# Editing a nanobody against a DUF4440 protein

The target was a DUF4440 domain-containing protein from Pseudomonadota. Its site combined a helical face with neighboring strands and loops.

Target sequence: MLKNKIAYSALLIATFFISFNAHSEEARIENAEERQVMSLINKMTSSLQRGDIEKVMSTYEEGAIVMFEPGMALADREVSAQIFQEMAALKPEVTYSGHEVFIAGNIAMHISPWSMKGKTPDGQEVKQSGLSVAILRRQKDGDWKMIIDNPYASRLEN

Starting nanobody, the first lead: QVQLQESGGGLVQAGGSLRLSCAASGQGLGVLAMGWFRQAPGKEREFVALINPYTGRTYYADSVQGRFTISRDNAETTVYLQMNSLKPEDTAVYYCAAGVFALRDLPGLYKYWGQGTQVTVSS

The two are predicted to dock like this:
């Protein structure tokens, strides 16, 4: 009778360890994928700040939609690159005040408040801020690319 | 390489009307917002009006709201400024400009400029 209680308790402990390890591994995998998504967003931002438009465009899928204004769903890659080149001329300094990442299979959503400081070529100071919502798709190599980029999501708040 | 040419300026009496035109040529016109700025003697260049090339949405400085109308020929690369109920304070050189419209009221964000057309409103 005492041996059976001890054996049952040891089995319970083993079950607990297996469940705890599986839960910890799942949390670590989710955090790693979240960091991959954030790394892609940071690559886009740092490339824009350096004026490396080729690298900016590499963070988007070929048919990605970029919203440079509400209602302006632009999928033309050459035109988008020209607009990013004009933005880079402001020598922007972009700051994110937080990040949320949600992953469902091969689709991710990144949400972040952002602010930017820059200067026009003739020396006028530029300041902007907003709420960015980006949708990303996992690529075959395990990397991520944006398929929808809307940095002006906050305009729907009155 | 975008080139802008204004026309339609001149002398008009207060309360009158003028229509300015801006003919654009070159590559990349469909991405750039087009609009109007003006500069009175001794003053900084100021925003007047802008039209979004994709949505057709229009934006105006407070000083011209309700009196001026910007429009664009969808088949052409020409932008118009209809100026009604003109006042002596509307006297300025009017410039057509094209650029990234996300920061609409800052002239330093407009890469392409016309040479300007004089509008003079007499009392």
């Amino acid at each position: 009778m005492l041996k059976n209680k001890i054996a049952y308790s040891a089995l319970l402990i083993a079950t607990f360890f297996i469940s705890f390890n599986a839960h910890s591994e799942e949390a670590r995998i989710e955090n790693a994928e979240e960091r991959q998504v954030m790394s892609l967003i940071n690559k886009m931002t740092s490339s824009l700040q350096r004026g490396d438009i080729e690298k900016v465009m590499s963070t988007y899928e070929e048919g990605a939609i970029v919203m440079f204004e509400p209602g302006m769903a632009l999928a033309d890659r050459e035109v988008s690159a020209q607009i990013f080149q004009e933005m880079a001329a402001l020598k922007p300094e972009v700051t994110y005040s937080g990040h949320e990442v949600f992953i469902a299979g091969n689709i991710a959503m990144h949400i972040s408040p952002w602010s930017m400081k820059g200067k026009t070529p003739d020396g006028q100071e530029v300041k902007q801020s907003g709420l960015s919502v980006a949708i990303l798709r996992r690529q075959k190599d395990g990397d991520w690319k944006m398929i929808i980029d809307n940095p002006y999501a906050s305009r729907l708040e009155n | 390489q975008v080139q802008l040419q204004e026309s339609g300026g001149g002398l008009v009496q207060a309360g009158g009307s003028l229509r300015l035109s801006c003919a654009a040529s070159g590559q990349g016109l469909g991405v750039l917002a087009m609009g109007w700025f003006r500069q009175a003697p001794g003053k900084e260049r100021e925003f007047v009006a802008l039209i979004n090339p994709y949505t057709g949405r229009t934006y105006y400085a407070d000083s011209v709201q309700g009196r001026f109308t910007i429009s664009r020929d969808n088949a052409e690369t020409t932008v118009y400024l209809q100026m009604n109920s003109l006042k002596p304070e509307d006297t300025a050189v009017y410039y057509c400009a094209a650029g990234v419209f996300a920061l609409r009221d800052l002239p330093g964000l407009y890469k392409y400029w016309g040479q300007g057309t004089q509008v003079t409103v007499s009392s």

All structures and binding outcomes were computed, and none was tested experimentally. Numbering runs sequentially along each chain, without an antibody scheme. Residues belong to the binder unless assigned to the target.

## Trial 1

Gly28Thr and Gly30Leu in CDR1 accompanied Leu103Ile in CDR3, all at positions without steady target contact. Carrying these edits, the binder was predicted to attach about as firmly as before. Leu30 met the target's Val79 and Ile103 its Gln128, but Arg57 approached its Arg155, a repulsion that may have offset the gains. The edits were dropped.

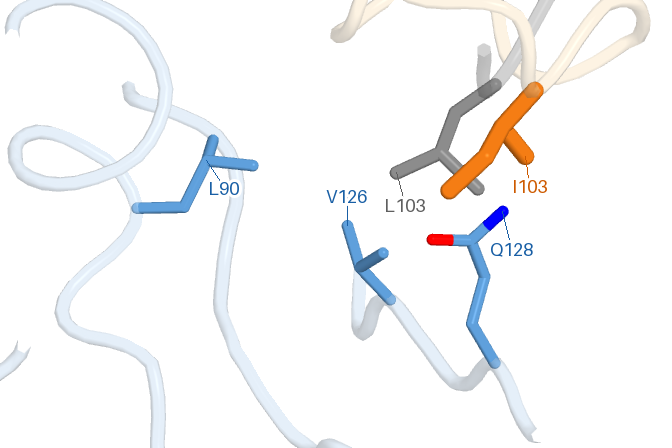
Leu103Ile near the target's Leu90, Val126 and Gln128, with the old side chain gray, the new one orange and target residues blue. Dashes in these pictures mark polar contacts in a single prediction; the text counts only contacts that most of the models share.

## Trial 2

Asn52Tyr replaced a CDR2 residue hydrogen-bonded to the target's Glu69, while Leu103Phe enlarged one without a steady partner. This binder was predicted to bind more weakly than the current lead and was discarded. No reliable pose emerged, though a bulky ring may have been unable to reproduce asparagine's short polar contact.

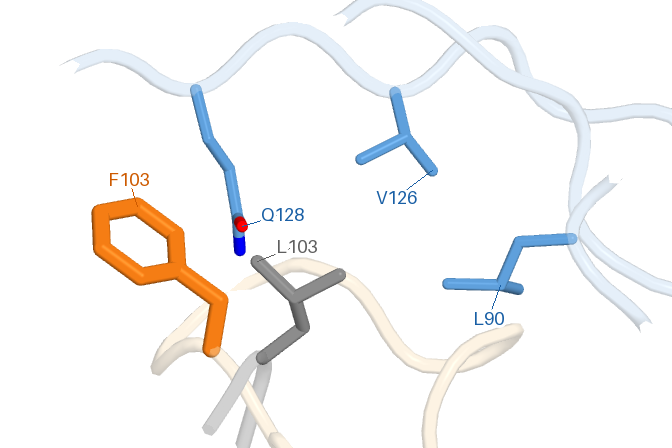
Leu103Phe near the target's Leu90, Val126 and Gln128.

## Trial 3

Gly30Leu and Leu103Ile returned with Leu32Phe, another CDR1 position lacking steady contact. The variant's predicted binding outperformed the current lead, which it replaced.

Phe32 lay against the target's Met72, Leu74, Val79 and Ile83, while Leu30 met its Val79 and Ile103 its Glu69. Phe101, previously against the target's Glu69 and Met72, now touched its Glu86, Met87 and Leu90. Comparison with trial 1 suggested that the aromatic ring helped by covering a hydrophobic patch, although position 28 also differed.

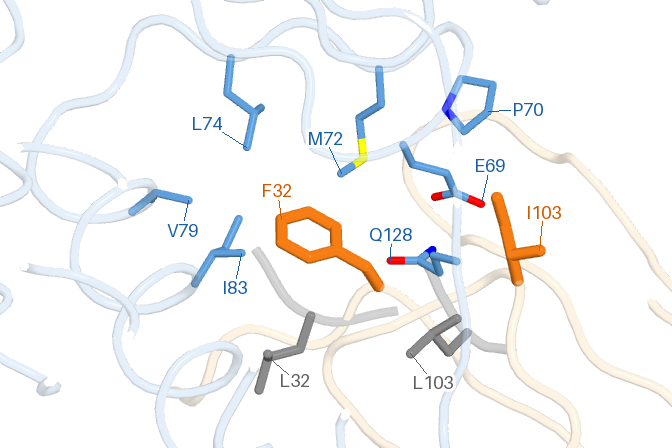
Leu103Ile and Leu32Phe with the target's Glu69, Met72, Leu74, Val79 and Ile83.

## Trial 4

Asn52Arg, Phe101Ile and Gly108Asn altered the hydrogen bond to the target's Glu69, the packing on its helix and a backbone hydrogen bond to its Gln124, respectively. With these edits, recognition was predicted to deteriorate sharply, and the lead stayed. The model found no dependable pose, so with three contacts disturbed the cause remained unclear.

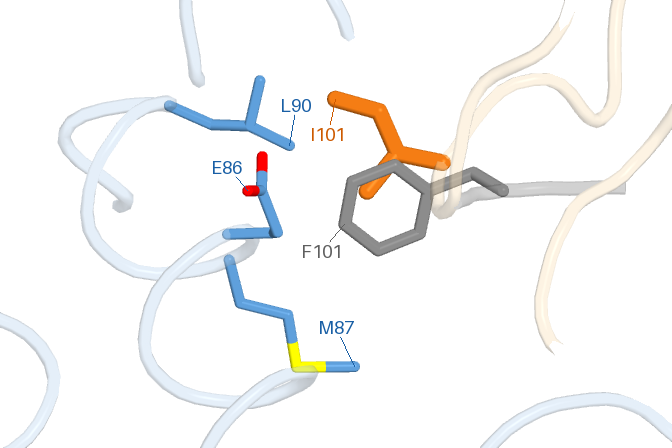
Phe101Ile, overlaid on the earlier design's pose, beside the target's Glu86, Met87 and Leu90.

## Trial 5

Tyr54Asp changed a CDR2 ring resting on the target's Met72, and Leu109Ala shortened a CDR3 side chain touching its Leu90 and Thr120. Carrying both, the binder was expected to attach far less firmly and was rejected. Its placement was uncertain, but both edits removed nonpolar surface that had probably helped to exclude water.

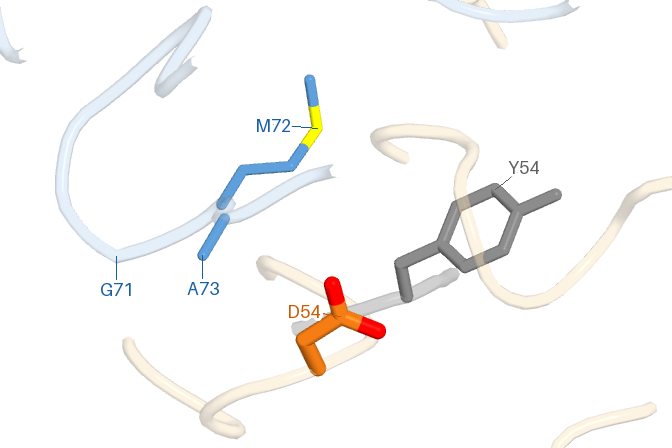
Tyr54Asp beside the target's Gly71, Met72 and Ala73.

## Trial 6

Tyr54Thr and Leu109Ile revisited the same contacts with the target's Met72, Leu90 and Thr120. This binder was predicted to bind much more weakly than the current lead and was set aside. Again no pose was trustworthy. Threonine lacks tyrosine's reach and isoleucine branches nearer the backbone than leucine, so either might have fitted poorly.

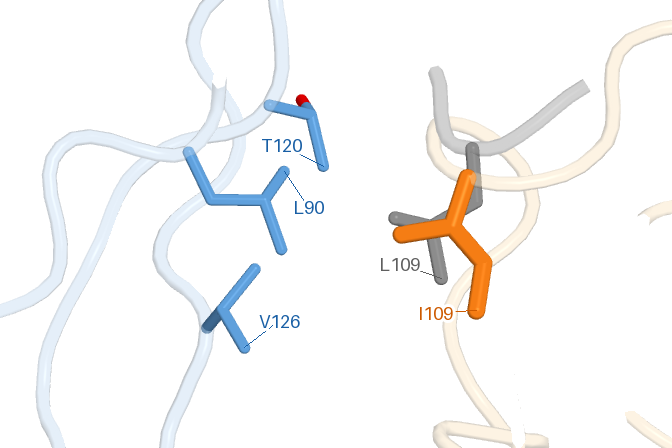
Leu109Ile beside the target's Leu90, Thr120 and Val126.

## Trial 7

Phe32Ile, Tyr54Met and Phe101Val replaced the rings touching the target's hydrophobic patch, Met72 and helix, respectively. The variant's modeled binding fell far below the current lead, which was retained. No convincing complex formed. All three replacements were nonpolar, suggesting that size and shape mattered alongside hydrophobicity.

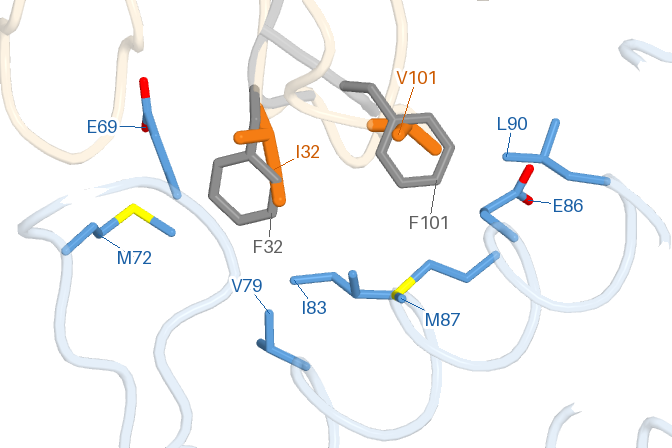
Phe32Ile and Phe101Val with the target's Met72, Val79, Ile83, Glu86 and Met87.

## Trial 8

Leu30Met, Tyr54Thr and Ile103Lys changed residues touching the target's Val79, Met72 and Glu69, respectively. With these edits, predicted recognition deteriorated greatly, and none was kept. Lysine might have paired with the glutamate, but no reliable pose supported this. Tyr54Thr, shared with trial 6, was a plausible cause.

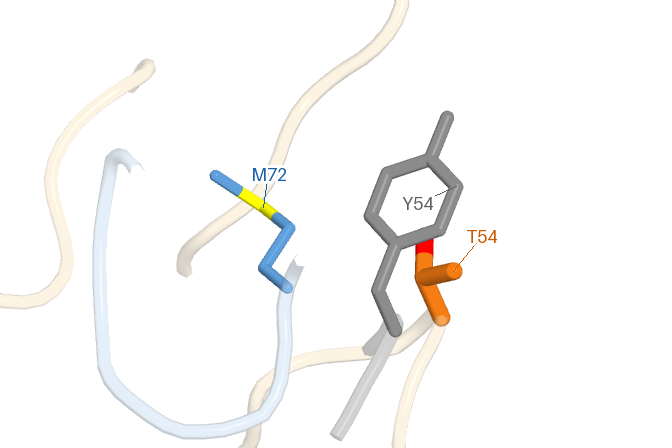
Tyr54Thr beside the target's Met72.

## Trial 9

Leu29Ser changed a CDR1 residue without steady contact. In CDR3, Ala102Ser and Leu106Ile replaced residues that only grazed the target, the former at Glu69 and the latter at Gln124 through Val126. Carrying these edits, the binder was predicted to attach more firmly and became the current lead.

Ser102 hydrogen-bonded to the target's Glu69 through both backbone and side chain, and Ile106 settled against its Gln124 and Val126. Ile103 reached the target's Gln128 and Leu109 its Val126. Ser29 had no steady partner. A small donor beside a carboxylate, together with closer packing, probably outweighed Arg57's approach to the target's Arg155.

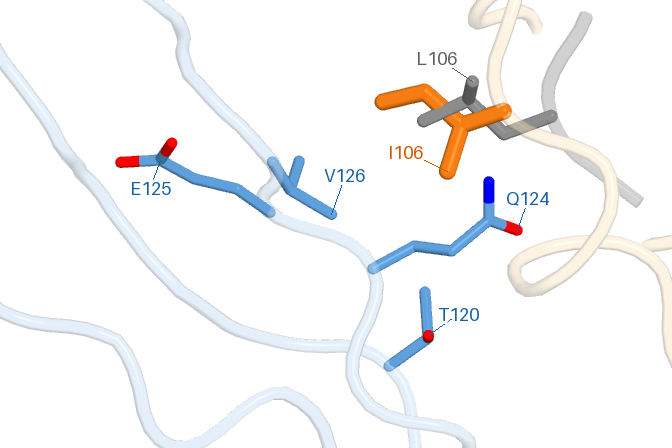
Leu106Ile beside the target's Gln124, Glu125 and Val126.

## Trial 10

Tyr54Ile removed the ring on the target's Met72 and Leu74. Arg57Leu replaced a CDR2 residue that packed and hydrogen-bonded at the target's Pro70, near its Arg155. Gly108Tyr enlarged the residue whose backbone bonded to the target's Gln124. This binder was predicted to bind far more weakly than the current lead and was abandoned. No credible pose emerged, and any relief of charge repulsion was apparently outweighed.

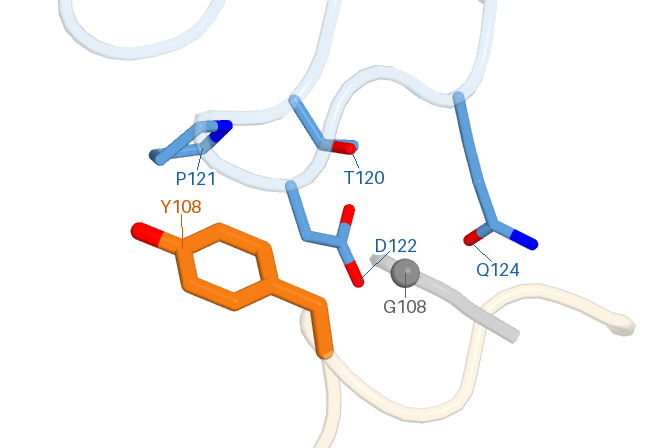
Gly108Tyr near the target's Thr120, Pro121, Asp122 and Gln124.

## Trial 11

Gly28Thr in CDR1 and Pro53Leu in CDR2 changed residues with no steady target contact. The variant's predicted binding surpassed the current lead, and both edits were carried forward.

Neither new residue gained a steady partner, although Thr55 now touched the target's Gly71 and Arg57 stopped packing on its Pro70. The contacts did not explain the gain. Replacing glycine or proline changes backbone flexibility, so the loops may have settled differently.

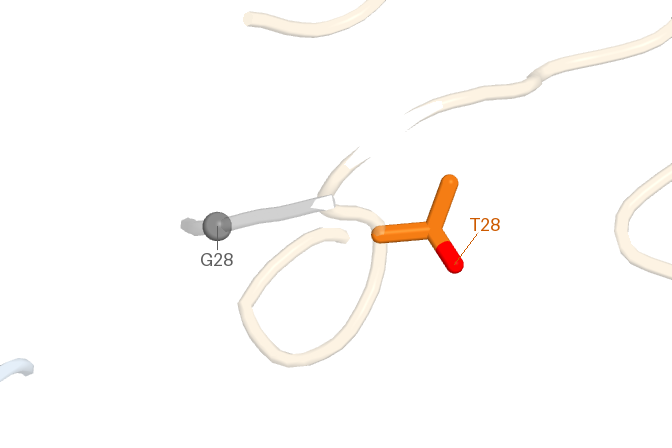
Gly28Thr, with the old binder overlaid on the new pose and no target residue close enough to draw.

## Trial 12

Phe101Lys and Ile103Tyr replaced residues lying against the target's Glu86 and Met87, and its Gln128, respectively. With both edits, recognition was predicted to deteriorate severely, so the lead stood. Lys101 left the helix, touching the target's Glu69 and hydrogen-bonding to its Phe68 backbone. Tyr103 merely brushed the target's Glu86, and Leu30 regained its Val79. These contacts apparently could not replace the lost packing.

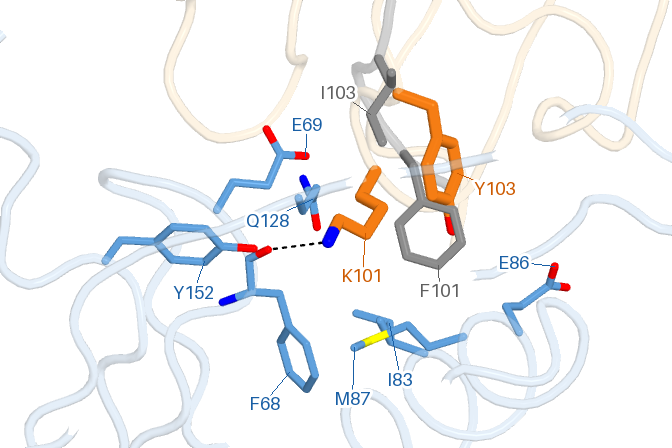
Phe101Lys and Ile103Tyr with the target's Phe68, Glu69, Glu86, Met87 and Gln128.

## Trial 13

Phe32Leu and Phe101Leu shrank the rings touching the target's Met72, Val79 and Ile83, and its Glu86 and Met87, respectively. Asp105Gln changed a CDR3 residue without steady contact. Carrying these edits, the binder was expected to attach much less firmly and was rejected.

Leu32 lost the target's Val79 and Leu101 its Glu86, while Gln105 found no partner. Ile103 gained the target's Glu69, but Thr55 left its Gly71 and Leu109 its Val126. The leucines probably covered too little surface.

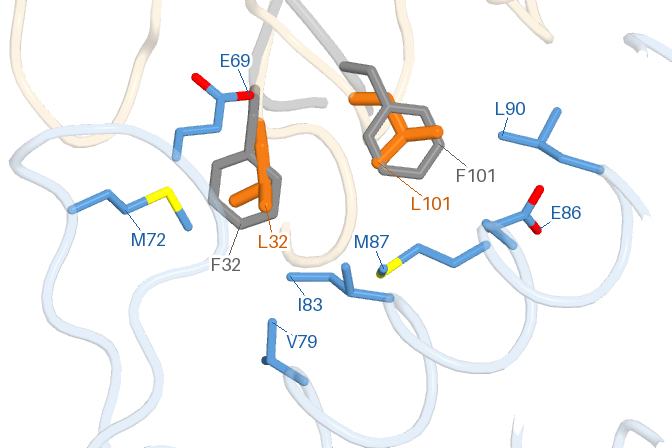
Phe101Leu and Phe32Leu with the target's Met72, Val79, Ile83, Glu86 and Met87.

## Trial 14

Leu30Arg, Phe101Leu and Gly108Met altered contacts with the target's Gln82, its Glu86 and Met87, and its Gln124, respectively. This binder was predicted to bind far more weakly than the current lead and was dropped.

Arg30 added a hydrogen bond to the target's Gln82, but Leu101 kept only its Met87. Met108 traded the backbone bond for packing on the target's Thr120 through Asp122, while Leu109 lost its Thr120 and Val126. The added bulk may have displaced the loop.

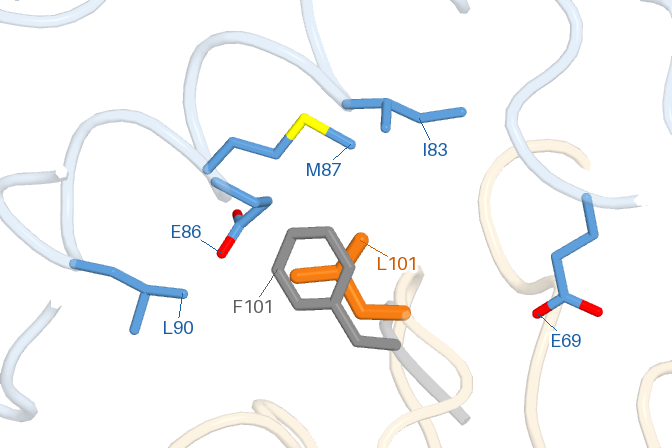
Phe101Leu beside the target's Glu86, Met87 and Leu90.

## Trial 15

Tyr54His replaced a ring that touched the target's Met72 and Leu74 and hydrogen-bonded to its Ala73 backbone. Pro107Ser changed a CDR3 residue grazing the target's Gln124. The variant's predicted binding roughly paralleled the current lead, which stayed.

His54 retained only the target's Met72, while Ser107 bonded to its Gln124 through backbone and side chain. Either the smaller ring sufficed or serine compensated for it.

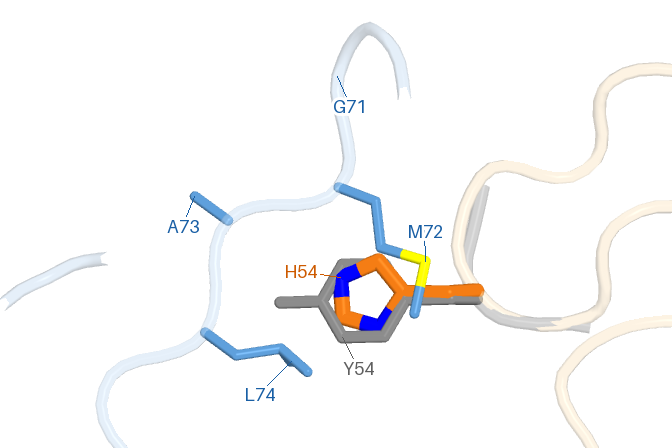
Tyr54His beside the target's Met72, Ala73 and Leu74.

## Trial 16

Leu30Met changed the contact with the target's Gln82, and Leu109Tyr the packing on its Leu90, Thr120 and Val126. Lys111Tyr replaced the CDR3 salt-bridge partner of the target's Glu86. With these edits, predicted recognition deteriorated markedly, and they were discarded.

Met30 added the target's Ile83, Tyr109 lost its Val126 and Tyr111 touched its Pro121. Phe101 shifted from the target's Glu86 toward its Glu69 and Ile83. Losing the charge pair was a likely contributor.

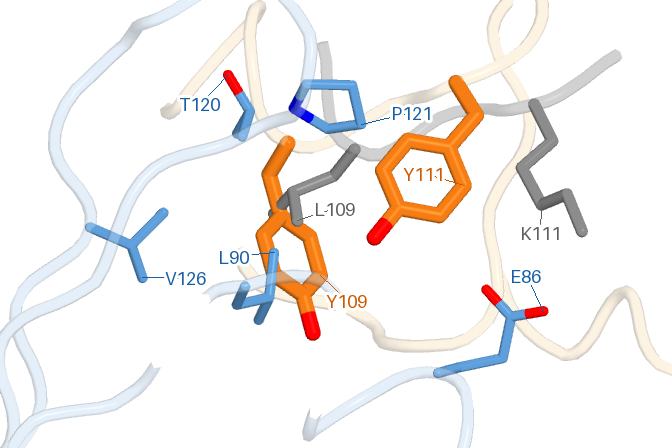
Leu109Tyr and Lys111Tyr with the target's Glu86, Leu90, Thr120, Pro121 and Val126.

## What the target wants

The best design came from trial 11 and included the edits from trials 3 and 9. It had a confidently modeled interface and was predicted to bind far better than the start.

Final sequence: QVQLQESGGGLVQAGGSLRLSCAASGQTSLVFAMGWFRQAPGKEREFVALINLYTGRTYYADSVQGRFTISRDNAETTVYLQMNSLKPEDTAVYYCAAGVFSIRDIPGLYKYWGQGTQVTVSS

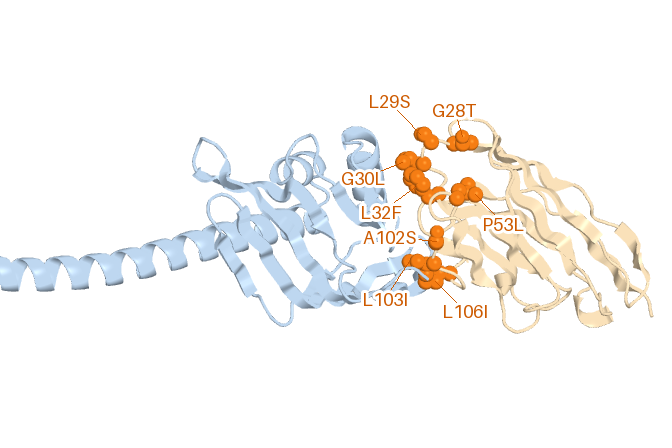
The final complex, with the target pale blue, the binder pale orange and side chains differing from the start as orange spheres.

The predictions favored aromatic rings at three positions: Phe32 over the target's Met72, Val79 and Ile83, Tyr54 over its Met72 and Leu74, and Phe101 against its Glu86 and Met87. They also favored aliphatic packing by Ile106 and Leu109 around the target's Val126. Short hydrogen-bond donors, Asn52 and Ser102, suited the target's Glu69, positive Lys111 suited its Glu86, and compact Gly108 allowed a backbone bond to its Gln124.

Because edits came in groups, these individual preferences remained inferences. The predictions argued against replacing the rings with nonaromatic side chains, adding bulk at positions 52 or 108, and giving up the salt bridge.